The binder in this lesson covers a mixed surface on large ribosomal subunit protein uL16 from Euglena gracilis. Strands and loops supply hydrophobic patches and a few polar side chains, with several arginines and lysines around them. The binder is a helical minibinder of 91 residues.

Target sequence: MGRRPAKCYRYCKNKAYPKSRYCRGVPEAKIRIYDCGMRKLNADTFPLTYHLISMEREQIGSEALEAARINANKYMIKNAGKEAYHIRVRVHPFHVCRINKMLSCAGADRLQQGMRGAFGKPNGLAARVRIGQPLMSIRVKPQHEAVVVAALKRASYKFAGRQVIAKSTMWGFTEIRSENYVKWKEEGKFRVDGVSTKILRNRGRLHRAKRVRAA

Starting binder: DEEAMELIIELVELIMILEKRFYEGEDEDIIELSYEYAAEAVEALNEKGEEFSEELKEALDALEEALERGDLEEVIEALFDVIEIYFIQYQ

Folding the sequences together gives this model.
Amino acid sequence: MGRRPAKCYRYCKNKAYPKSRYCRGVPEAKIRIYDCGMRKLNADTFPLTYHLISMEREQIGSEALEAARINANKYMIKNAGKEAYHIRVRVHPFHVCRINKMLSCAGADRLQQGMRGAFGKPNGLAARVRIGQPLMSIRVKPQHEAVVVAALKRASYKFAGRQVIAKSTMWGFTEIRSENYVKWKEEGKFRVDGVSTKILRNRGRLHRAKRVRAA
Amino acid sequence: DEEAMELIIELVELIMILEKRFYEGEDEDIIELSYEYAAEAVEALNEKGEEFSEELKEALDALEEALERGDLEEVIEALFDVIEIYFIQYQ
């Protein structure tokens, strides 16, 4: 109650202002968990991934991130099943939003004290995002492709700016292209390491050294 | 077009991978693979790029130069520059 509308903090008008020993009294972020669903299943489990990518340079409040996560999660549970997916929120609300609260006094139209040192107090947290920055990703089995797109669309409604929903070229949340994953795994070029992978290549290969040549 | 957008999405994903390495600790194998993928995408975009604006062509050139130098922070910023210009001008 009495909270300023999220649109007041939509644009990056100020320098980044994180929580620190010099910036105290910051409320806790509304979003606390960033992975939901079957988040611990290994990389093999969910090959198909979609991203929700920001088309705006903006700030996204921690409340909007939480609402988006909850709505996507609820849709996935209902339409794909509680064991069919892994959702990851990829941005973190480190920026401290400020508010300058001024008390109204009788005859206060000429308030002088309220403008002195108009540096506001912490009021909330927001993630600063750039154009092209992924906000959320969902990995699933291919049979749930349509459900994932719909879930990300519903999540996008919680954000003020524009987003694009795009199919990942990578297998799940790994760094391996989907087209190469099965082949490279059979060839022993990487091993599964939880949700991700570990590349099994020699360090110091000649072609890499040639790319980092001194002028 | 659809092929150019697919290549831009690859660059978006490479930013995710490289930022993770920048903040959580470098992994030479993943970084090398990411630079290889980025170089492939830049070459493919340049082949399609007769229609691209001078701003986008300059950003692609800058990304190619950053990849040759191999500085992780520089590559990440060059990737963002390409992506931002593409989204603003073609989306």

Every structure and every verdict on binding here is computed, and none has been measured. Each step alters the template, meaning the best design so far.

## Step 1: Leu33Met

Q: How would you rate Leu33Met, in the binder's second helix?

A: Neutral, most likely, for predicted binding, so the template stays. Leucine rests against target Trp184, while the more flexible methionine reaches target Glu175 and Val212 instead, apparently an even trade.

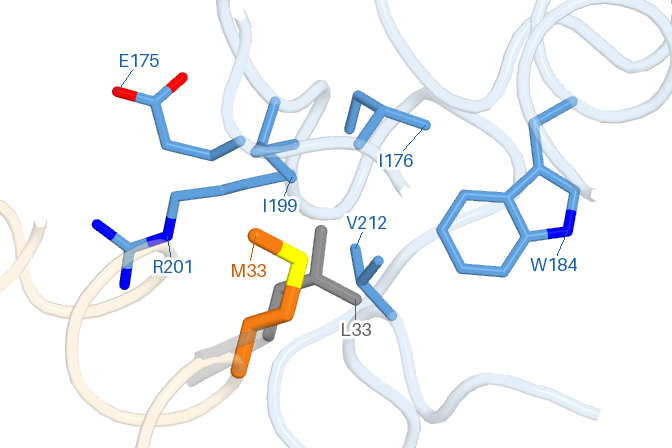
Leu33Met, with the old side chain gray, the new one orange, and target residues including Glu175, Trp184 and Val212 blue. These views use one predicted model apiece and draw its polar contacts as dashes; some don't hold up in repeat predictions, and the text doesn't count them.

## Step 2: Val12Asp, Glu68Asp

Q: Suppose we can only afford improvements. Does Val12Asp with Glu68Asp qualify?

A: It doesn't; predicted binding falls sharply, and no reliable pose emerges. Binder Val12, in the first helix, lies against target Ile53 and Pro134, while Glu68, in the third, has no lasting contact. Burying a charge in that hydrophobic patch is the likelier culprit.

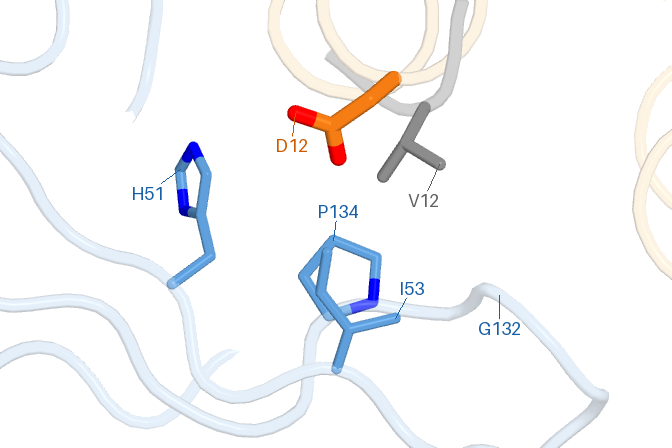
Val12Asp beside target His51, Ile53, Gly132 and Pro134.

## Step 3: Glu36Trp

Q: What is the net effect of Glu36Trp, in the second helix?

A: A net loss in predicted binding. The glutamate has no regular partner, whereas tryptophan meets the target from Lys210 to Arg213. However, binder Tyr37 leaves target Met170, and binder Glu40 loses its salt bridge to target Arg177. Those contacts may be worth more than the new ones.

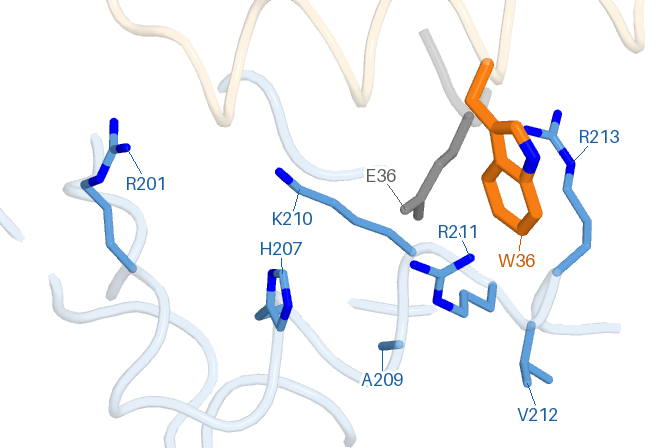
Glu36Trp with target Lys210, Arg211, Val212 and Arg213.

## Step 4: Tyr37Trp, Phe80Lys

Q: How do Tyr37Trp and Phe80Lys rate together?

A: Beneficial, most likely; predicted binding rises, and this becomes the template. In the second helix, tryptophan keeps tyrosine's contacts with target Met170 and Arg177, and its larger ring adds Ile176 and Trp184. In the fourth, Lys80 puts a like charge beside target Arg130, which loses its salt bridges to binder Glu77 and Glu84. The ring looks the more helpful change, but neither is tested alone.

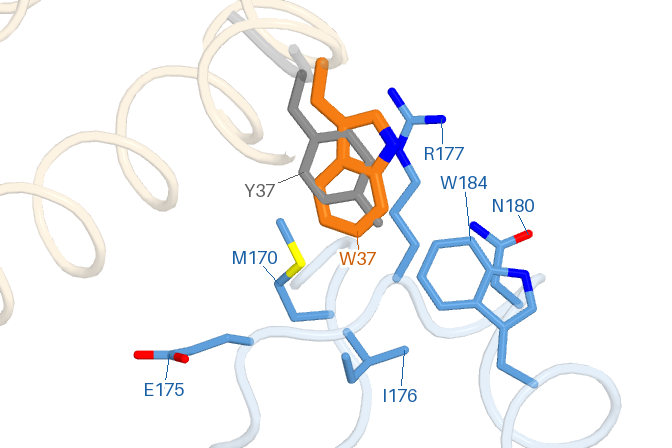
Tyr37Trp among target Met170, Ile176, Arg177 and Trp184.

## Step 5: Ile9Leu, Glu26Arg, Trp37Tyr, Lys80Phe

Q: Do Ile9Leu, Glu26Arg, Trp37Tyr and Lys80Phe earn a place in our budget?

A: They don't; modelled binding drops steeply. Two changes undo the previous step, and Tyr37 gives up target Ile176 and Trp184. Binder Leu9 still touches target Ala166, and loop position 26 stays unengaged. The binder also shifts, so blame is hard to assign.

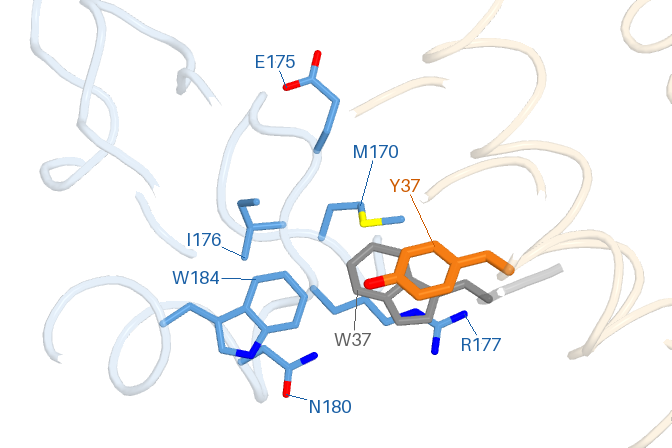
Trp37Tyr among target Met170, Ile176, Arg177 and Trp184.

## Step 6: Trp37Glu

Q: What does Trp37Glu alone do on balance?

A: No net effect is predicted, and the template keeps tryptophan. Glutamate retains only target Arg177, dropping Met170, Ile176 and Trp184. New links may compensate: binder Asp29 hydrogen-bonds to target Asn202, and binder Glu36 pairs with target Arg201. The large ring thus appears replaceable.

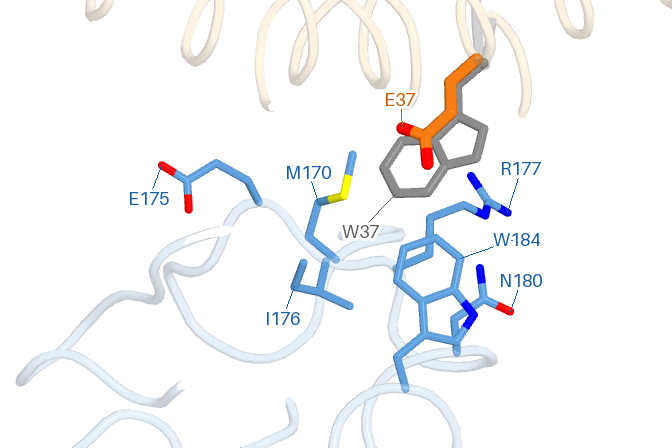
Trp37Glu with target Met170, Ile176, Arg177 and Trp184.

## Step 7: Glu13Met

Q: What rating would you give Glu13Met, in the first helix?

A: Very harmful, by the prediction. Glutamate hydrogen-bonds to target His51, Ser168 and Thr169, including the Thr169 backbone. Methionine merely leans on target His51 and Ala166, and the pose moves. That polar network probably holds the helix in register.

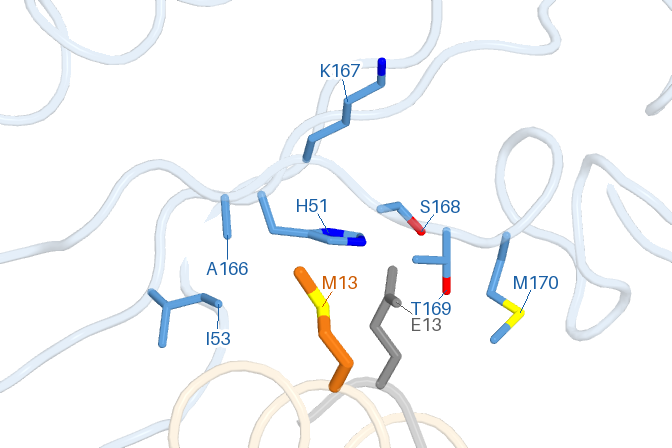
Glu13Met with target His51, Ala166, Ser168 and Thr169.

## Step 8: Ile9Tyr, Trp37Glu

Q: If we pay only for gains, does Ile9Tyr with Trp37Glu qualify?

A: No; expected binding is far weaker. Tyrosine spreads from target Ala166 onto Ile53 and Val164. The binder shifts, and its Glu37 forms a salt bridge with target Arg177 while its Glu10 and Glu40 lose theirs. Since Trp37Glu alone is neutral, suspicion falls on tyrosine's bulk or on the combination.

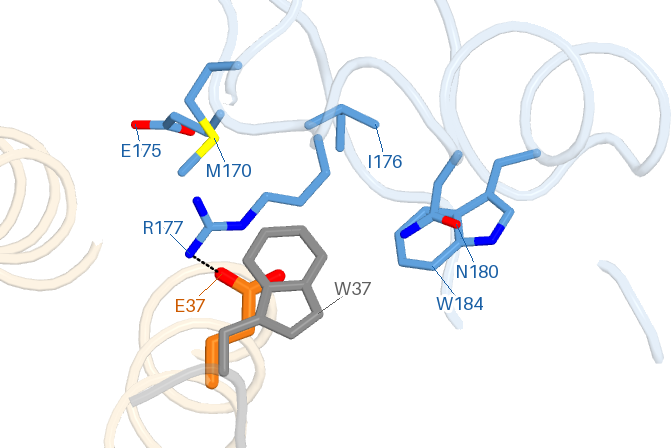
Trp37Glu near target Met170, Arg177 and Trp184.

## Step 9: Ile30Lys, Trp37Glu

Q: What is the net result of Ile30Lys with Trp37Glu?

A: A net loss in computed binding. Binder Ile30, in the second helix, nestles against target Glu175 and Ile199, and lysine holds neither. The pose changes, with binder Glu37 now meeting target Arg211 and Val212. Losing two hydrophobic side chains may leave this helix poorly anchored.

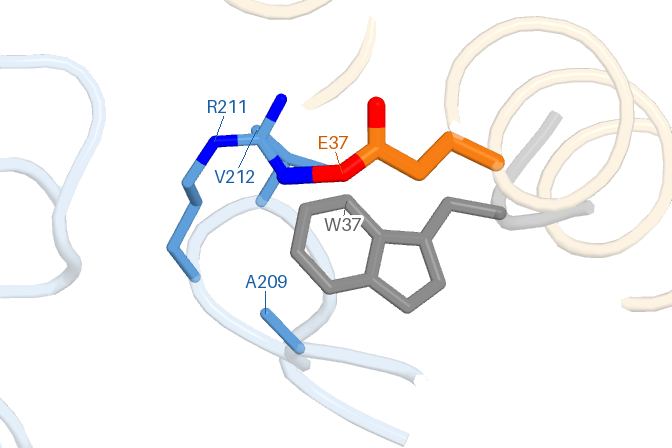
Trp37Glu with target Ala209, Arg211 and Val212, the old binder laid onto the new pose.

## Step 10: Met5Glu, Ile30Asn, Leu33Glu, Trp37Lys

Q: How would you judge Met5Glu, Ile30Asn, Leu33Glu and Trp37Lys together?

A: Most likely very harmful to predicted binding. Binder position 5 loses target Val164. In a shifted pose, binder Asn30 and Lys37 hydrogen-bond to target Glu175, and binder Glu33 trades target Trp184 for Ile199 and a salt bridge to Arg201. These polar links seem a poor substitute for hydrophobic packing.

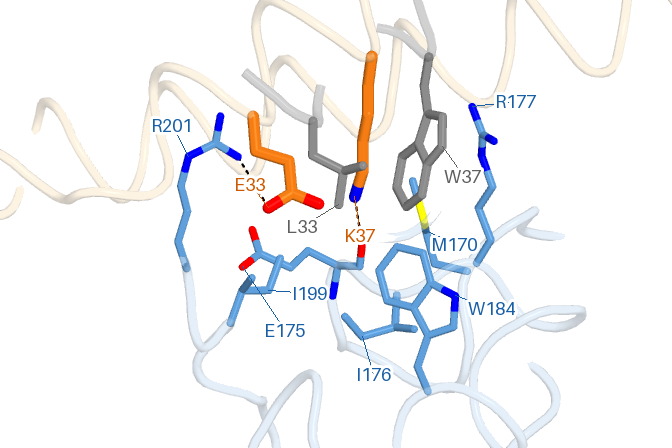
Trp37Lys and Leu33Glu with target Glu175, Trp184, Ile199 and Arg201.

## Step 11: Ile9Leu, Gln91Trp

Q: Is Ile9Leu with Gln91Trp worth funding?

A: It isn't; predicted binding falls a long way. Leucine keeps target Ala166, and the tryptophan at the binder's end keeps target Met55 and adds Val164. These local contacts don't explain the drop. Losses elsewhere might: binder Met5, Trp37 and Glu40 lose their links to target Val164, Trp184 and Arg177, respectively.

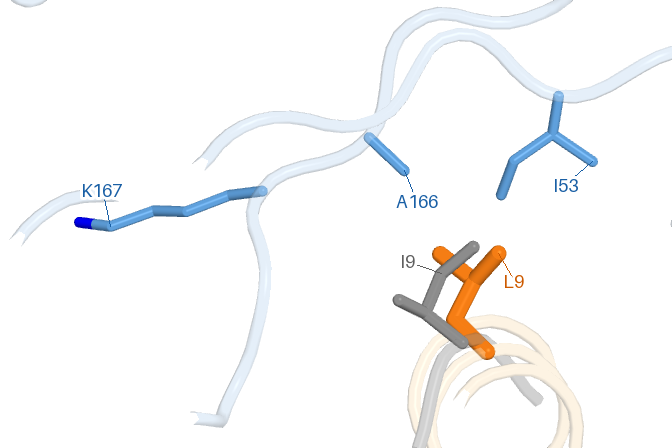
Ile9Leu beside target Ile53, Ala166 and Lys167.

## Step 12: Glu13Asp

Q: Where does Glu13Asp leave binding overall?

A: With a slight predicted gain, and the change joins the template. Aspartate preserves the hydrogen bonds to target His51, Ser168 and Thr169, and binder Glu10 now settles against that threonine. The shorter side chain may seat the helix more snugly while keeping the carboxylate that methionine lacks.

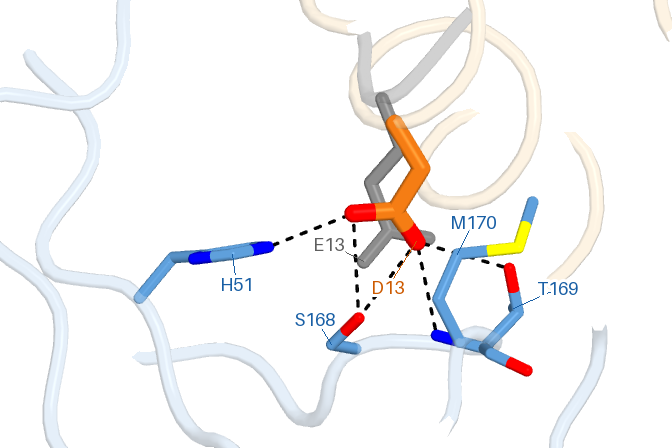
Glu13Asp with target His51, Ser168, Thr169 and Met170.

## Step 13: Glu32Tyr, Phe87Gln

Q: How do you rate Glu32Tyr with Phe87Gln?

A: Severely harmful in the prediction, which yields no dependable pose. Binder Glu32 has no stable contact in the template, but Phe87, in the fourth helix, covers target Ile53, Ile131, Gly132 and Val164. Replacing that ring with a polar amide is the more plausible cause.

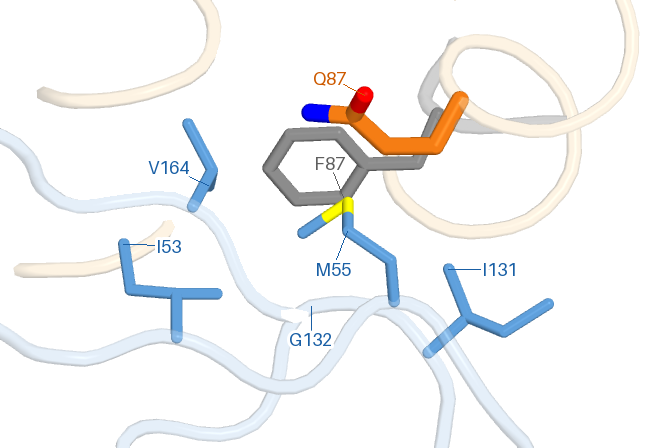
Phe87Gln with target Ile53, Ile131, Gly132 and Val164.

## Step 14: Phe22Tyr, Glu26Arg

Q: Does Phe22Tyr with Glu26Arg qualify for the budget?

A: It doesn't; modelled binding is flat, and the template stands. Neither position, in the first helix and the following loop, engages the target steadily before or after, which probably explains the indifference.

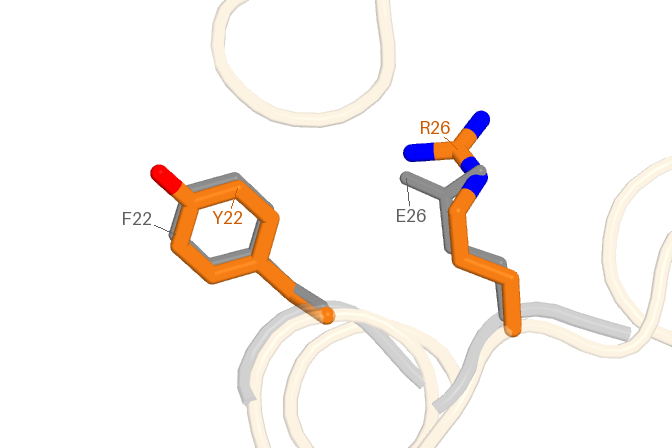
Phe22Tyr and Glu26Arg, with no target residue close enough to draw.

## Step 15: Glu6Gln, Ile9Phe, Trp37Glu, Lys80Phe

Q: What do Glu6Gln, Ile9Phe, Trp37Glu and Lys80Phe add up to?

A: A large net loss in predicted binding. Binder position 6 loses a faint touch on target Thr169, Glu37 turns to target Arg211, and Phe80 lies against target Arg130 and Gln133. Binder Phe9 spreads onto target Ile53 and Val164 as tyrosine does, and again the pose shifts, suggesting that a ring fits poorly there.

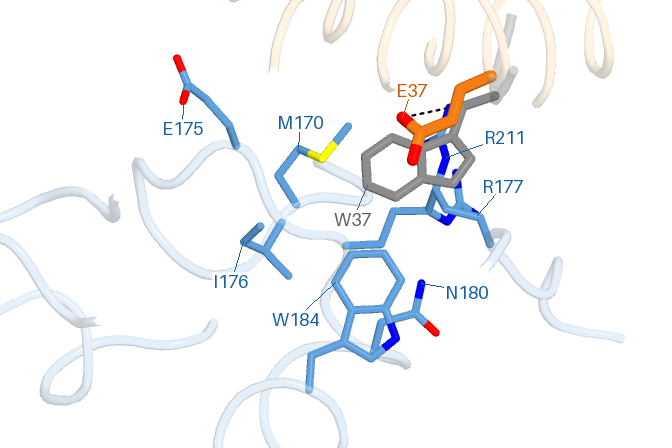
Trp37Glu with target Arg177, Trp184 and Arg211.

## Step 16: Met5Phe, Glu6Lys, Ile15Glu, Gly49Ala

Q: What is your verdict on Met5Phe, Glu6Lys, Ile15Glu and Gly49Ala?

A: Slightly beneficial to predicted binding, most likely, and all four are kept. In the first helix, Phe5 retains target Val164 and adds Ala166, while Glu15 turns a glancing contact with target Arg130 into a salt bridge. Binder position 6 still only grazes target Thr169, and position 49 stays unengaged. The ring and the salt bridge are plausible contributors, though neither is isolated.

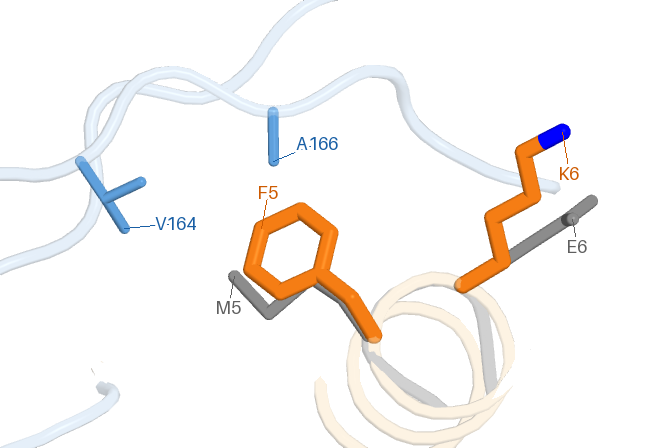
Met5Phe and Glu6Lys with target Val164 and Ala166.

## What the target wants

The best design carries Met5Phe, Glu6Lys, Glu13Asp, Ile15Glu, Tyr37Trp, Gly49Ala and Phe80Lys. It is predicted to bind far better than the start, with a confidently modelled interface.

Final binder: DEEAFKLIIELVDLEMILEKRFYEGEDEDIIELSYEWAAEAVEALNEKAEEFSEELKEALDALEEALERGDLEEVIEALKDVIEIYFIQYQ

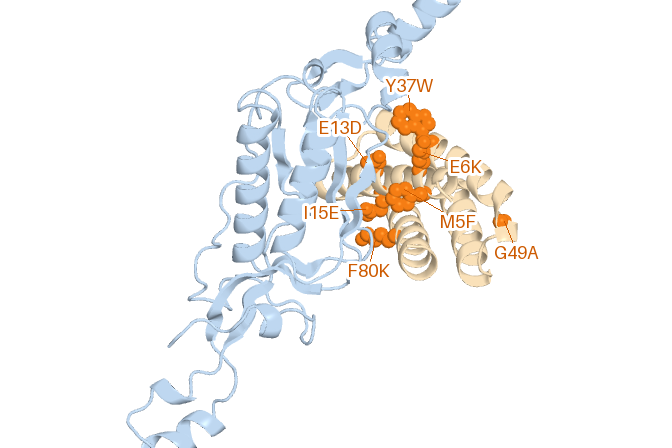
The final complex, with the target pale blue, the binder pale orange, and side chains that differ from the start as orange spheres.

The predictions favor a carboxylate at binder position 13 to meet target His51, Ser168 and Thr169, with aspartate slightly ahead. Nearby they favor hydrophobic side chains: binder Phe5, Ile9, Val12 and Phe87 over target Ile53, Ile131, Pro134, Val164 and Ala166, though this evidence comes from combined changes.

On the second helix, the favored design places Ile30, Leu33 and Trp37 over target Met170, Trp184 and Ile199, although Leu33Met and Trp37Glu are each tolerated alone. Binder acids complement the target's arginines: Glu10 and Glu40 at Arg177, Glu15 at Arg130, and Glu28 and Asp29 at Arg201.

The predictions argue against removing the carboxylate at position 13, adding tryptophan at 36, or making several hydrophobic contacts polar at once. Polar residues at 12 or 87 and replacements of Ile9 also look risky: every variant carrying one is predicted to bind far worse, though always alongside other changes.